# Minibinder designs against a ProQ/FINO family protein

The target is a ProQ/FINO family protein from Enterobacteriaceae.

Target sequence: KPKPLKVGITDDLIQDIAIRELAFGAGALRAAVASYVQSPRYYRALMAGGARYDLKEQPCGDVTPQEQKEAETRLMVLNDRRKARKPR

Starting binder: MSELEKVLKELSKYPGFLAEEDGEPRLAFRRGNKTLILSEEDGELFFNLLMFFFREESYPPSPEEYAEGIAELERMLAMIQDKFKELDQ

The predicted pose of the binder on its target:
């Protein structure tokens, strides 16, 4: 199950890759994170609230009530869009 | 060269980028003028593999866990390669 992630976790991942001297493209990394945090499963994780986690899996903040409401709205829009694409 | 470095080097031949499918953001890969857009499930698997290899942990993975992660990443690379071969036909 997804857990809420630290805001800006992508930059932490890029830094870790550079420290490890791995040849991995930042484009794939940014796209993987971006698609993940804009998914229905992730929006549901934000709606549940609780702590955000960093790369050490340590709490580093909380999902705010406003962030929970925004996630709910984004999930509703996404679900409505998916329903409009399906034939009846 | 480590097993991770070998797989990532091969994967780097396919630049990754953010695409859209039906208004939804998706991880995609490019080769030449061809594009492969991953499903939501495959994108999530790819992200989880990145977290497995690149996050900091109190305990490093066991050799067995590392080998399993490599095998999953290699399976994903093979899928990408096969899909691009299909697009060329």
């Amino acid at each position: 199950k997804p857990k809420p992630l630290k805001v800006g976790i992508t930059d932490d991942l890029i830094q870790d890759i550079a420290i490890r001297e791995l040849a991995f493209g930042a484009g794939a990394l940014r796209a993987a994170v971006a698609s993940y945090v804009q998914s229905p499963r992730y929006y549901r994780a934000l709606m549940a609230g609780g702590a955000r986690y960093d790369l050490k899996e340590q709490p580093c903040g909380d999902v705010t009530p406003q962030e929970q409401k925004e996630a709910e709205t984004r999930l509703m829009v996404l679900n409505d869009r998916r329903k409009a694409r399906k034939p009846r | 060269m480590s097993e991770l470095e070998k797989v990532l080097k091969e994967l780097s031949k396919y630049p990754g980028f953010l695409a859209e499918e039906d208004g939804e953001p998706r991880l995609a890969f490019r080769r030449g003028n061809k594009t492969l857009i991953l499903s939501e499930e495959d994108g999530e698997l790819f992200f989880n593999l990145l977290m497995f290899f690149f996050r900091e942990e109190s305990y490093p993975p066991s050799p067995e866990e590392y080998a399993e992660g490599i095998a999953e990443l290699e399976r994903m690379l093979a899928m990408i390669q096969d899909k691009f071969k299909e697009l060329d036909q």

All structures and binding effects here are model predictions, not experimental findings.

## 1. Phe17→Met, Pro25→Ser, Leu50→Ile

Against the starting binder, this design's predicted binding was judged worse. On the binder's second strand, Ser25 added a hydrogen bond to target Gln38, while helical Ile50 still lay against target Phe24. Met17 only grazed target Ala31, much as the ring had. The new bond evidently did not offset the combination's costs, and the starting binder remained the incumbent.

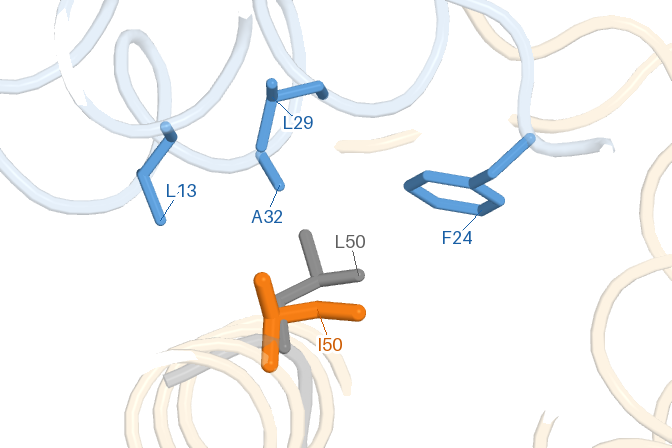
Leu50→Ile near target Leu13, Phe24, Leu29 and Ala32, with the old side chain gray, the new one orange and target residues blue. The close-ups each come from a single predicted structure, whose polar contacts are dashed; the discussion ignores those that don't recur across predictions.

## 2. Leu18→Phe, Leu27→Ile, Glu56→Asp

These replacements were classed as reducing predicted affinity. On the first strand, Phe18 traded target Ser35 for Gln38, while Ile27 kept target Ala31 and Ala32. In the binder's loop, Asp56 lacked the backbone hydrogen bond that Glu56 had made with target Leu55, one possible contributor.

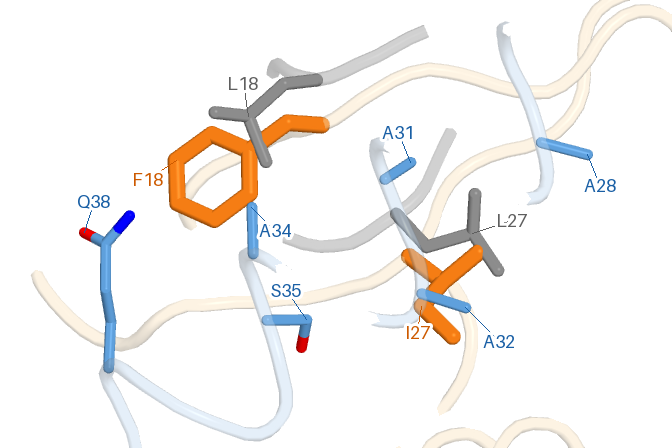
Leu18→Phe and Leu27→Ile beside target Ala31, Ala32, Ala34, Ser35 and Gln38.

## 3. Glu5→Asp

With Glu5→Asp, predicted binding stayed about level, and the incumbent stood. The shorter side chain on the first helix barely reached target Leu22, where glutamate had rested. The binder's Glu56 also lost its backbone bond to target Leu55, so neither contact seemed essential.

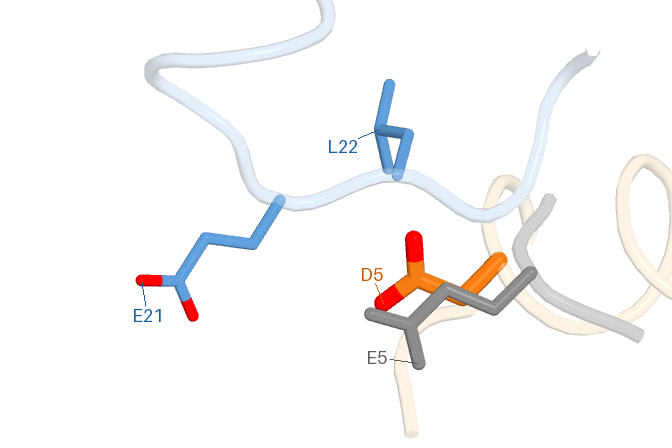
Glu5→Asp beside target Glu21 and Leu22.

## 4. Pro25→Asn, Leu49→Met, Leu50→Ile

Introduced together, these replacements were a large setback for predicted binding. No reliable complex emerged, leaving no new contacts to interpret. In the incumbent, Pro25 had met target Gln38 and Leu50 target Phe24, while Leu49 had no consistent partner.

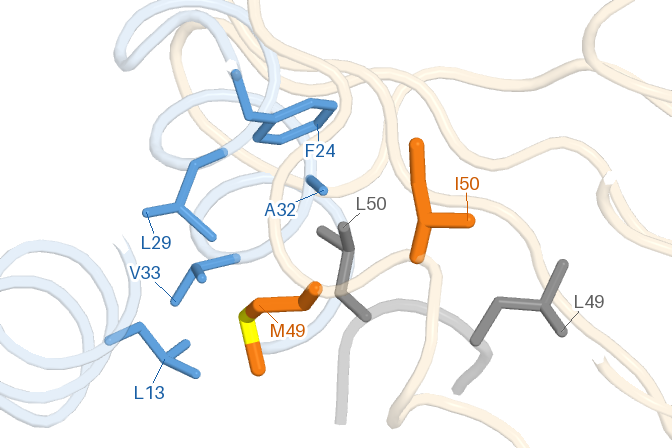
Leu50→Ile and Leu49→Met, overlaid on the earlier pose, near target Phe24, Leu29, Ala32 and Val33.

## 5. Leu27→Val, Glu57→Lys

This pair appeared to improve modelled binding, and the design became the incumbent. Val27 kept target Ala31 and Ala32, while the binder's Phe46 gained target Ala28 and its Pro25 gained target Ser35. Valine suits strands, and its smaller size may have allowed a closer approach. Lys57 only brushed target Glu57, but reversing the charge could have eased repulsion. Neither replacement was tested alone.

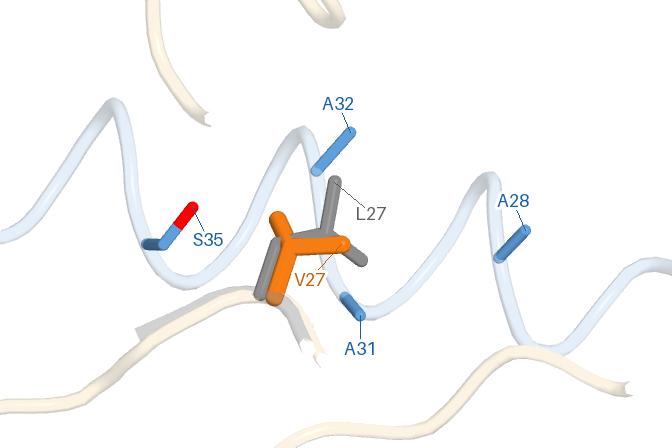
Leu27→Val facing target Ala28, Ala31, Ala32 and Ser35.

## 6. Leu11→Ala, Leu18→Met, Glu56→Pro

With the incumbent as baseline, these replacements lowered predicted affinity. Ala11 still touched target Phe24, though with less hydrophobic surface to offer, and Met18 added target Arg30 to its alanine contacts. Pro56 lay against target Leu55 but, having no amide hydrogen, lacked the backbone bond. The binder's Gly23 also lost its bond to target Arg81.

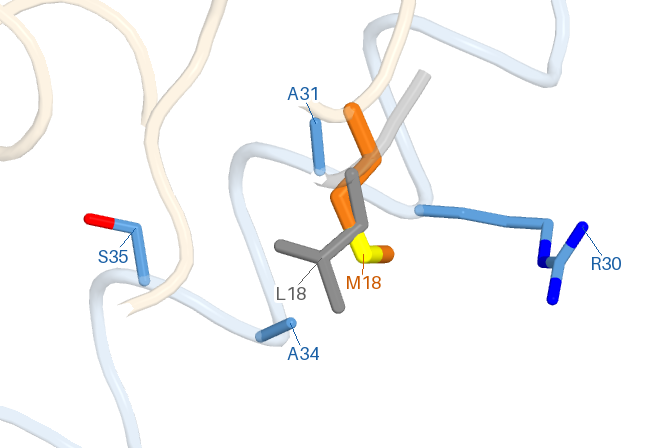
Leu18→Met beside target Arg30, Ala31, Ala34 and Ser35.

## 7. Leu18→Glu, Leu50→Val

Compared with the incumbent, this design's predicted binding was judged far worse, and its placement was uncertain. Leu18 had covered target Ala31 and Ala34, and Leu50 target Phe24 and Leu29. Putting a charge on the first nonpolar patch or a shorter side chain on the second could each have been costly.

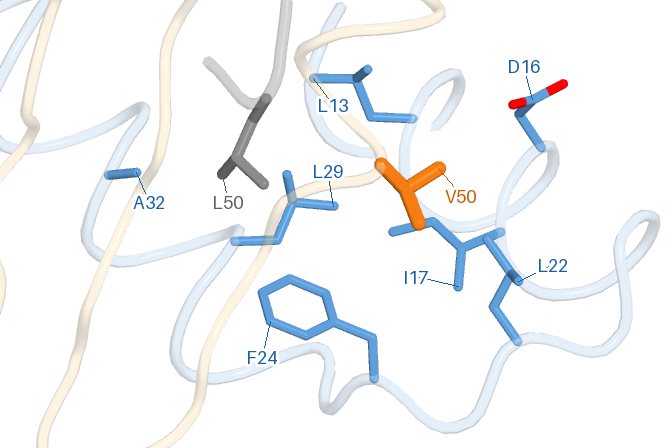
Leu50→Val, overlaid on the earlier pose, near target Leu13, Ile17, Phe24 and Leu29.

## 8. Glu5→Ile, Leu11→Ile

This pair on the first helix was classed as affinity-reducing in the model. Ile5 met target Leu22 and Ile11 met target Phe24, just as their predecessors had. The contacts did not explain the decline.

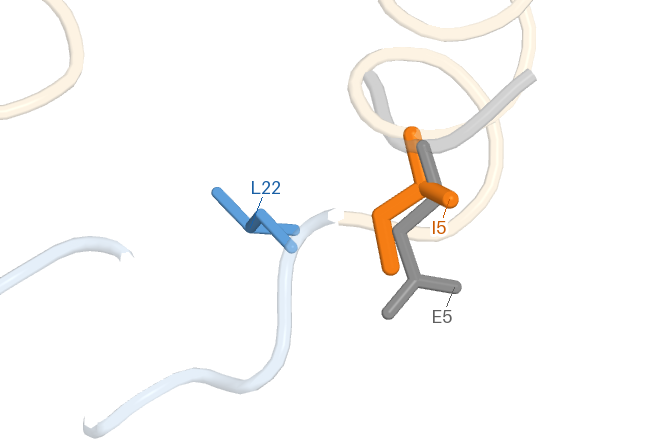
Glu5→Ile against target Leu22.

## 9. Glu21→Gln, Pro25→Gln

With these replacements, predicted binding fell sharply. Position 21 had no stable partner before or after, but Gln25 only skimmed target Ser35 and Gln38, where proline had nestled. Nearby, the binder's Gly23 lost its bond to target Arg81, and its Glu24 lost a salt bridge to target Arg85. Proline's rigidity may have helped position this turn.

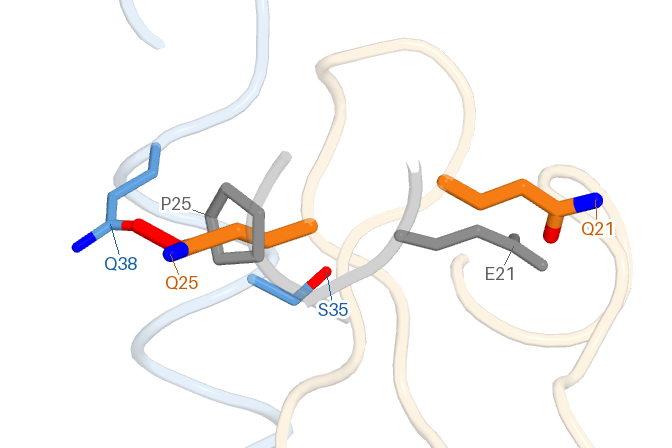
Pro25→Gln and Glu21→Gln, shown with target Ser35 and Gln38.

## 10. Leu11→Ile, Phe17→Tyr, Lys57→Tyr

Introduced together, these replacements improved predicted binding and were carried forward. Their own contacts explained little: Ile11 loosened against target Phe24, Tyr17 grazed target Gly27 and Ala31 as before, and Tyr57 found no lasting partner. However, the binder's Gly16 gained a backbone hydrogen bond with target Ala28, which may have anchored the first strand.

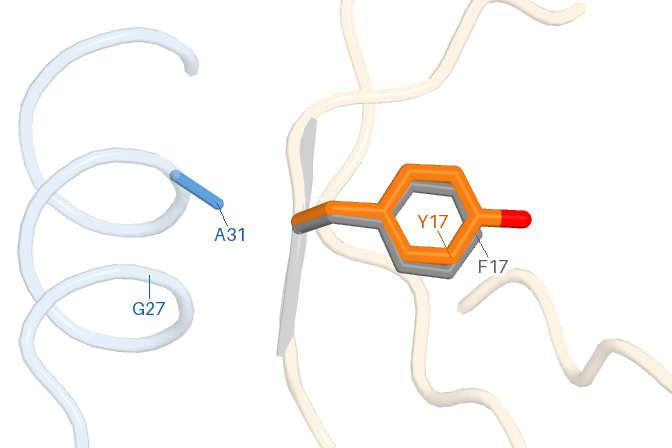
Phe17→Tyr near target Gly27 and Ala31.

## 11. Glu24→Asp, Phe46→Gly

This pair appeared to impair modelled binding. On the second strand, Asp24 kept the salt bridges to target Arg82 and Arg85 and added Arg81. On the second helix, Gly46 gave up the ring's contacts with target Phe24, Ala28 and Ala32, probably leaving a gap in the nonpolar interface.

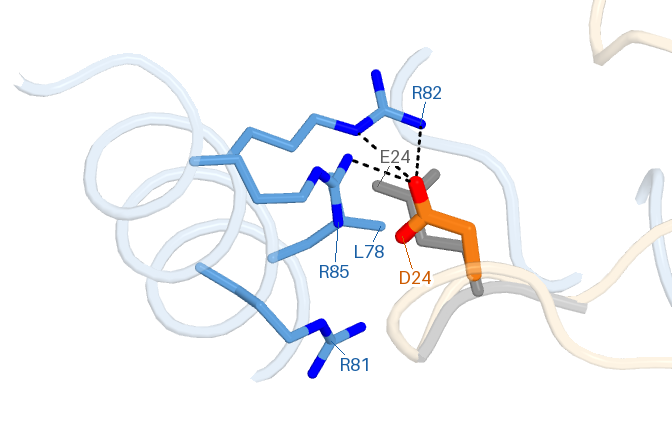
Glu24→Asp among target Leu78, Arg81, Arg82 and Arg85.

## 12. Phe54→Leu

Relative to the incumbent, Phe54→Leu raised predicted affinity and was kept. At the end of the second helix, leucine retained target Leu13, Ile17 and Arg20, gave up Leu22, and added a backbone hydrogen bond to Arg20. The binder's Ile11 also settled against target Phe24. The smaller side chain may have let the helix seat better.

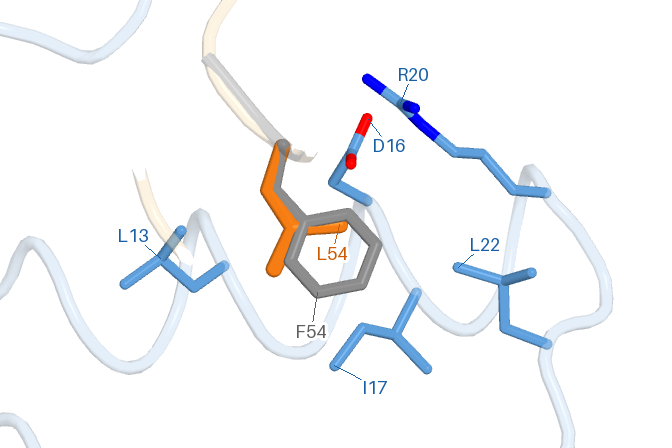
Phe54→Leu beside target Leu13, Ile17, Arg20 and Leu22.

## 13. Phe46→Arg

Set against the incumbent, this design's predicted binding was judged far worse. The model found no dependable arrangement of the two chains. The ring had occupied a nonpolar site formed by target Phe24, Ala28 and Ala32, where burying arginine's charge would probably be costly.

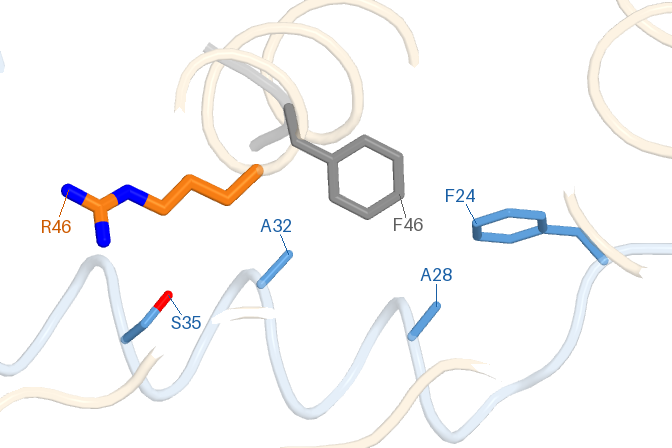
Phe46→Arg, overlaid on the earlier pose, near target Phe24, Ala28, Ala32 and Ser35.

## 14. Glu5→Asp, Gly16→Ser, Tyr17→Val

These replacements were classed as greatly reducing predicted affinity. Ser16 touched target Ala28 without glycine's backbone bond, Val17 kept only a faint contact with target Ala31, and Asp5 brushed target Glu21 through Ala23. Because Glu5→Asp had been neutral in an earlier background, the two strand replacements were the likelier cause.

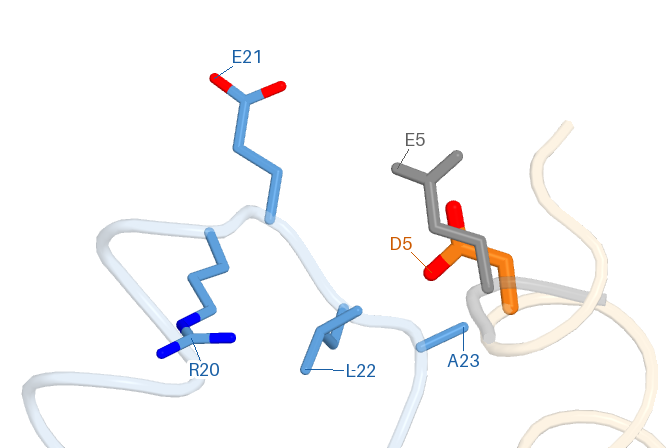
Glu5→Asp near target Arg20, Glu21, Leu22 and Ala23.

## 15. Phe46→Tyr

With Phe46→Tyr, predicted binding went down. Tyrosine retained target Ala28 and Ala32 but lost Phe24. The binder's Ile11 also left target Phe24, and its Ser12 lost a hydrogen bond to the backbone of target Ala23. Even one added hydroxyl seemed to disturb this nonpolar site.

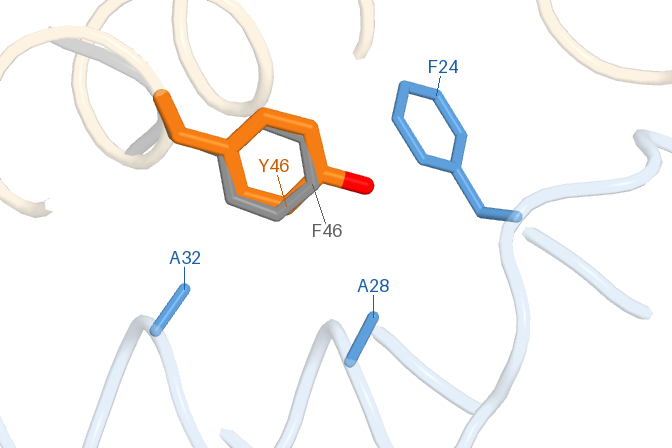
Phe46→Tyr beside target Phe24, Ala28 and Ala32.

## 16. Glu24→Asp

Introduced alone, Glu24→Asp was roughly neutral for predicted binding and was not adopted. It again added a salt bridge to target Arg81, while the binder's Gly16 lost its bond to target Ala28, perhaps an even trade. This pointed to Phe46→Gly as the main liability in design 11.

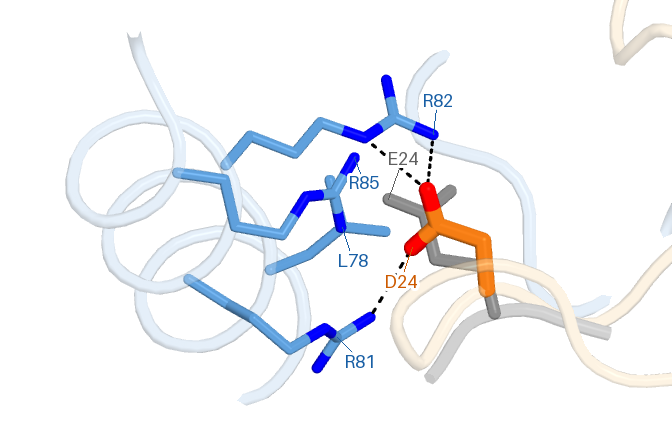
Glu24→Asp beside target Arg81, Arg82 and Arg85.

## The resulting binder and what the target favors

Design 12 was the best overall, with a confidently modelled interface and far better predicted binding than the start. It carried Leu11→Ile, Phe17→Tyr, Leu27→Val, Phe54→Leu and Glu57→Tyr, the last by way of lysine.

Final binder: MSELEKVLKEISKYPGYLAEEDGEPRVAFRRGNKTLILSEEDGELFFNLLMFFLREYSYPPSPEEYAEGIAELERMLAMIQDKFKELDQ

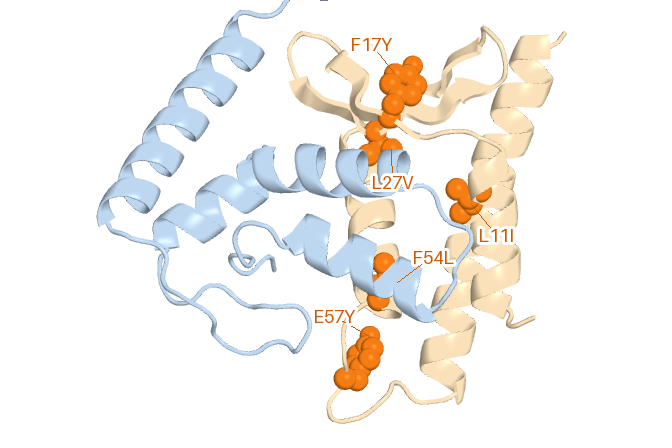
The final complex, with the target pale blue, the binder pale orange and side chains that differ from the start as orange spheres.

The predictions favor a close-fitting nonpolar face built on the binder's second helix. Position 46 wanted phenylalanine against target Phe24, Ala28 and Ala32; glycine, arginine and tyrosine all fared worse. Position 54 preferred leucine to phenylalanine beside target Leu13, Ile17 and Arg20. The binder's Phe47 and Met51 extended this face but were never varied.

On the strands, the predictions favor compact Val27 against target Ala31 and Ala32, and Gly16 with its backbone bond to target Ala28. Every design that replaced the binder's Leu18, Pro25 or Leu50 did worse, though always with other replacements present, so keeping them is the cautious choice.

At the rim, acidic binder residues 22, 24 and 40 paired with target Arg82 and Arg85, and the binder's Glu44 with target Arg41. Either acid served at position 24, where an extra salt bridge brought no predicted gain. The changes to avoid are those that put charge or polarity into the nonpolar center or leave it underfilled.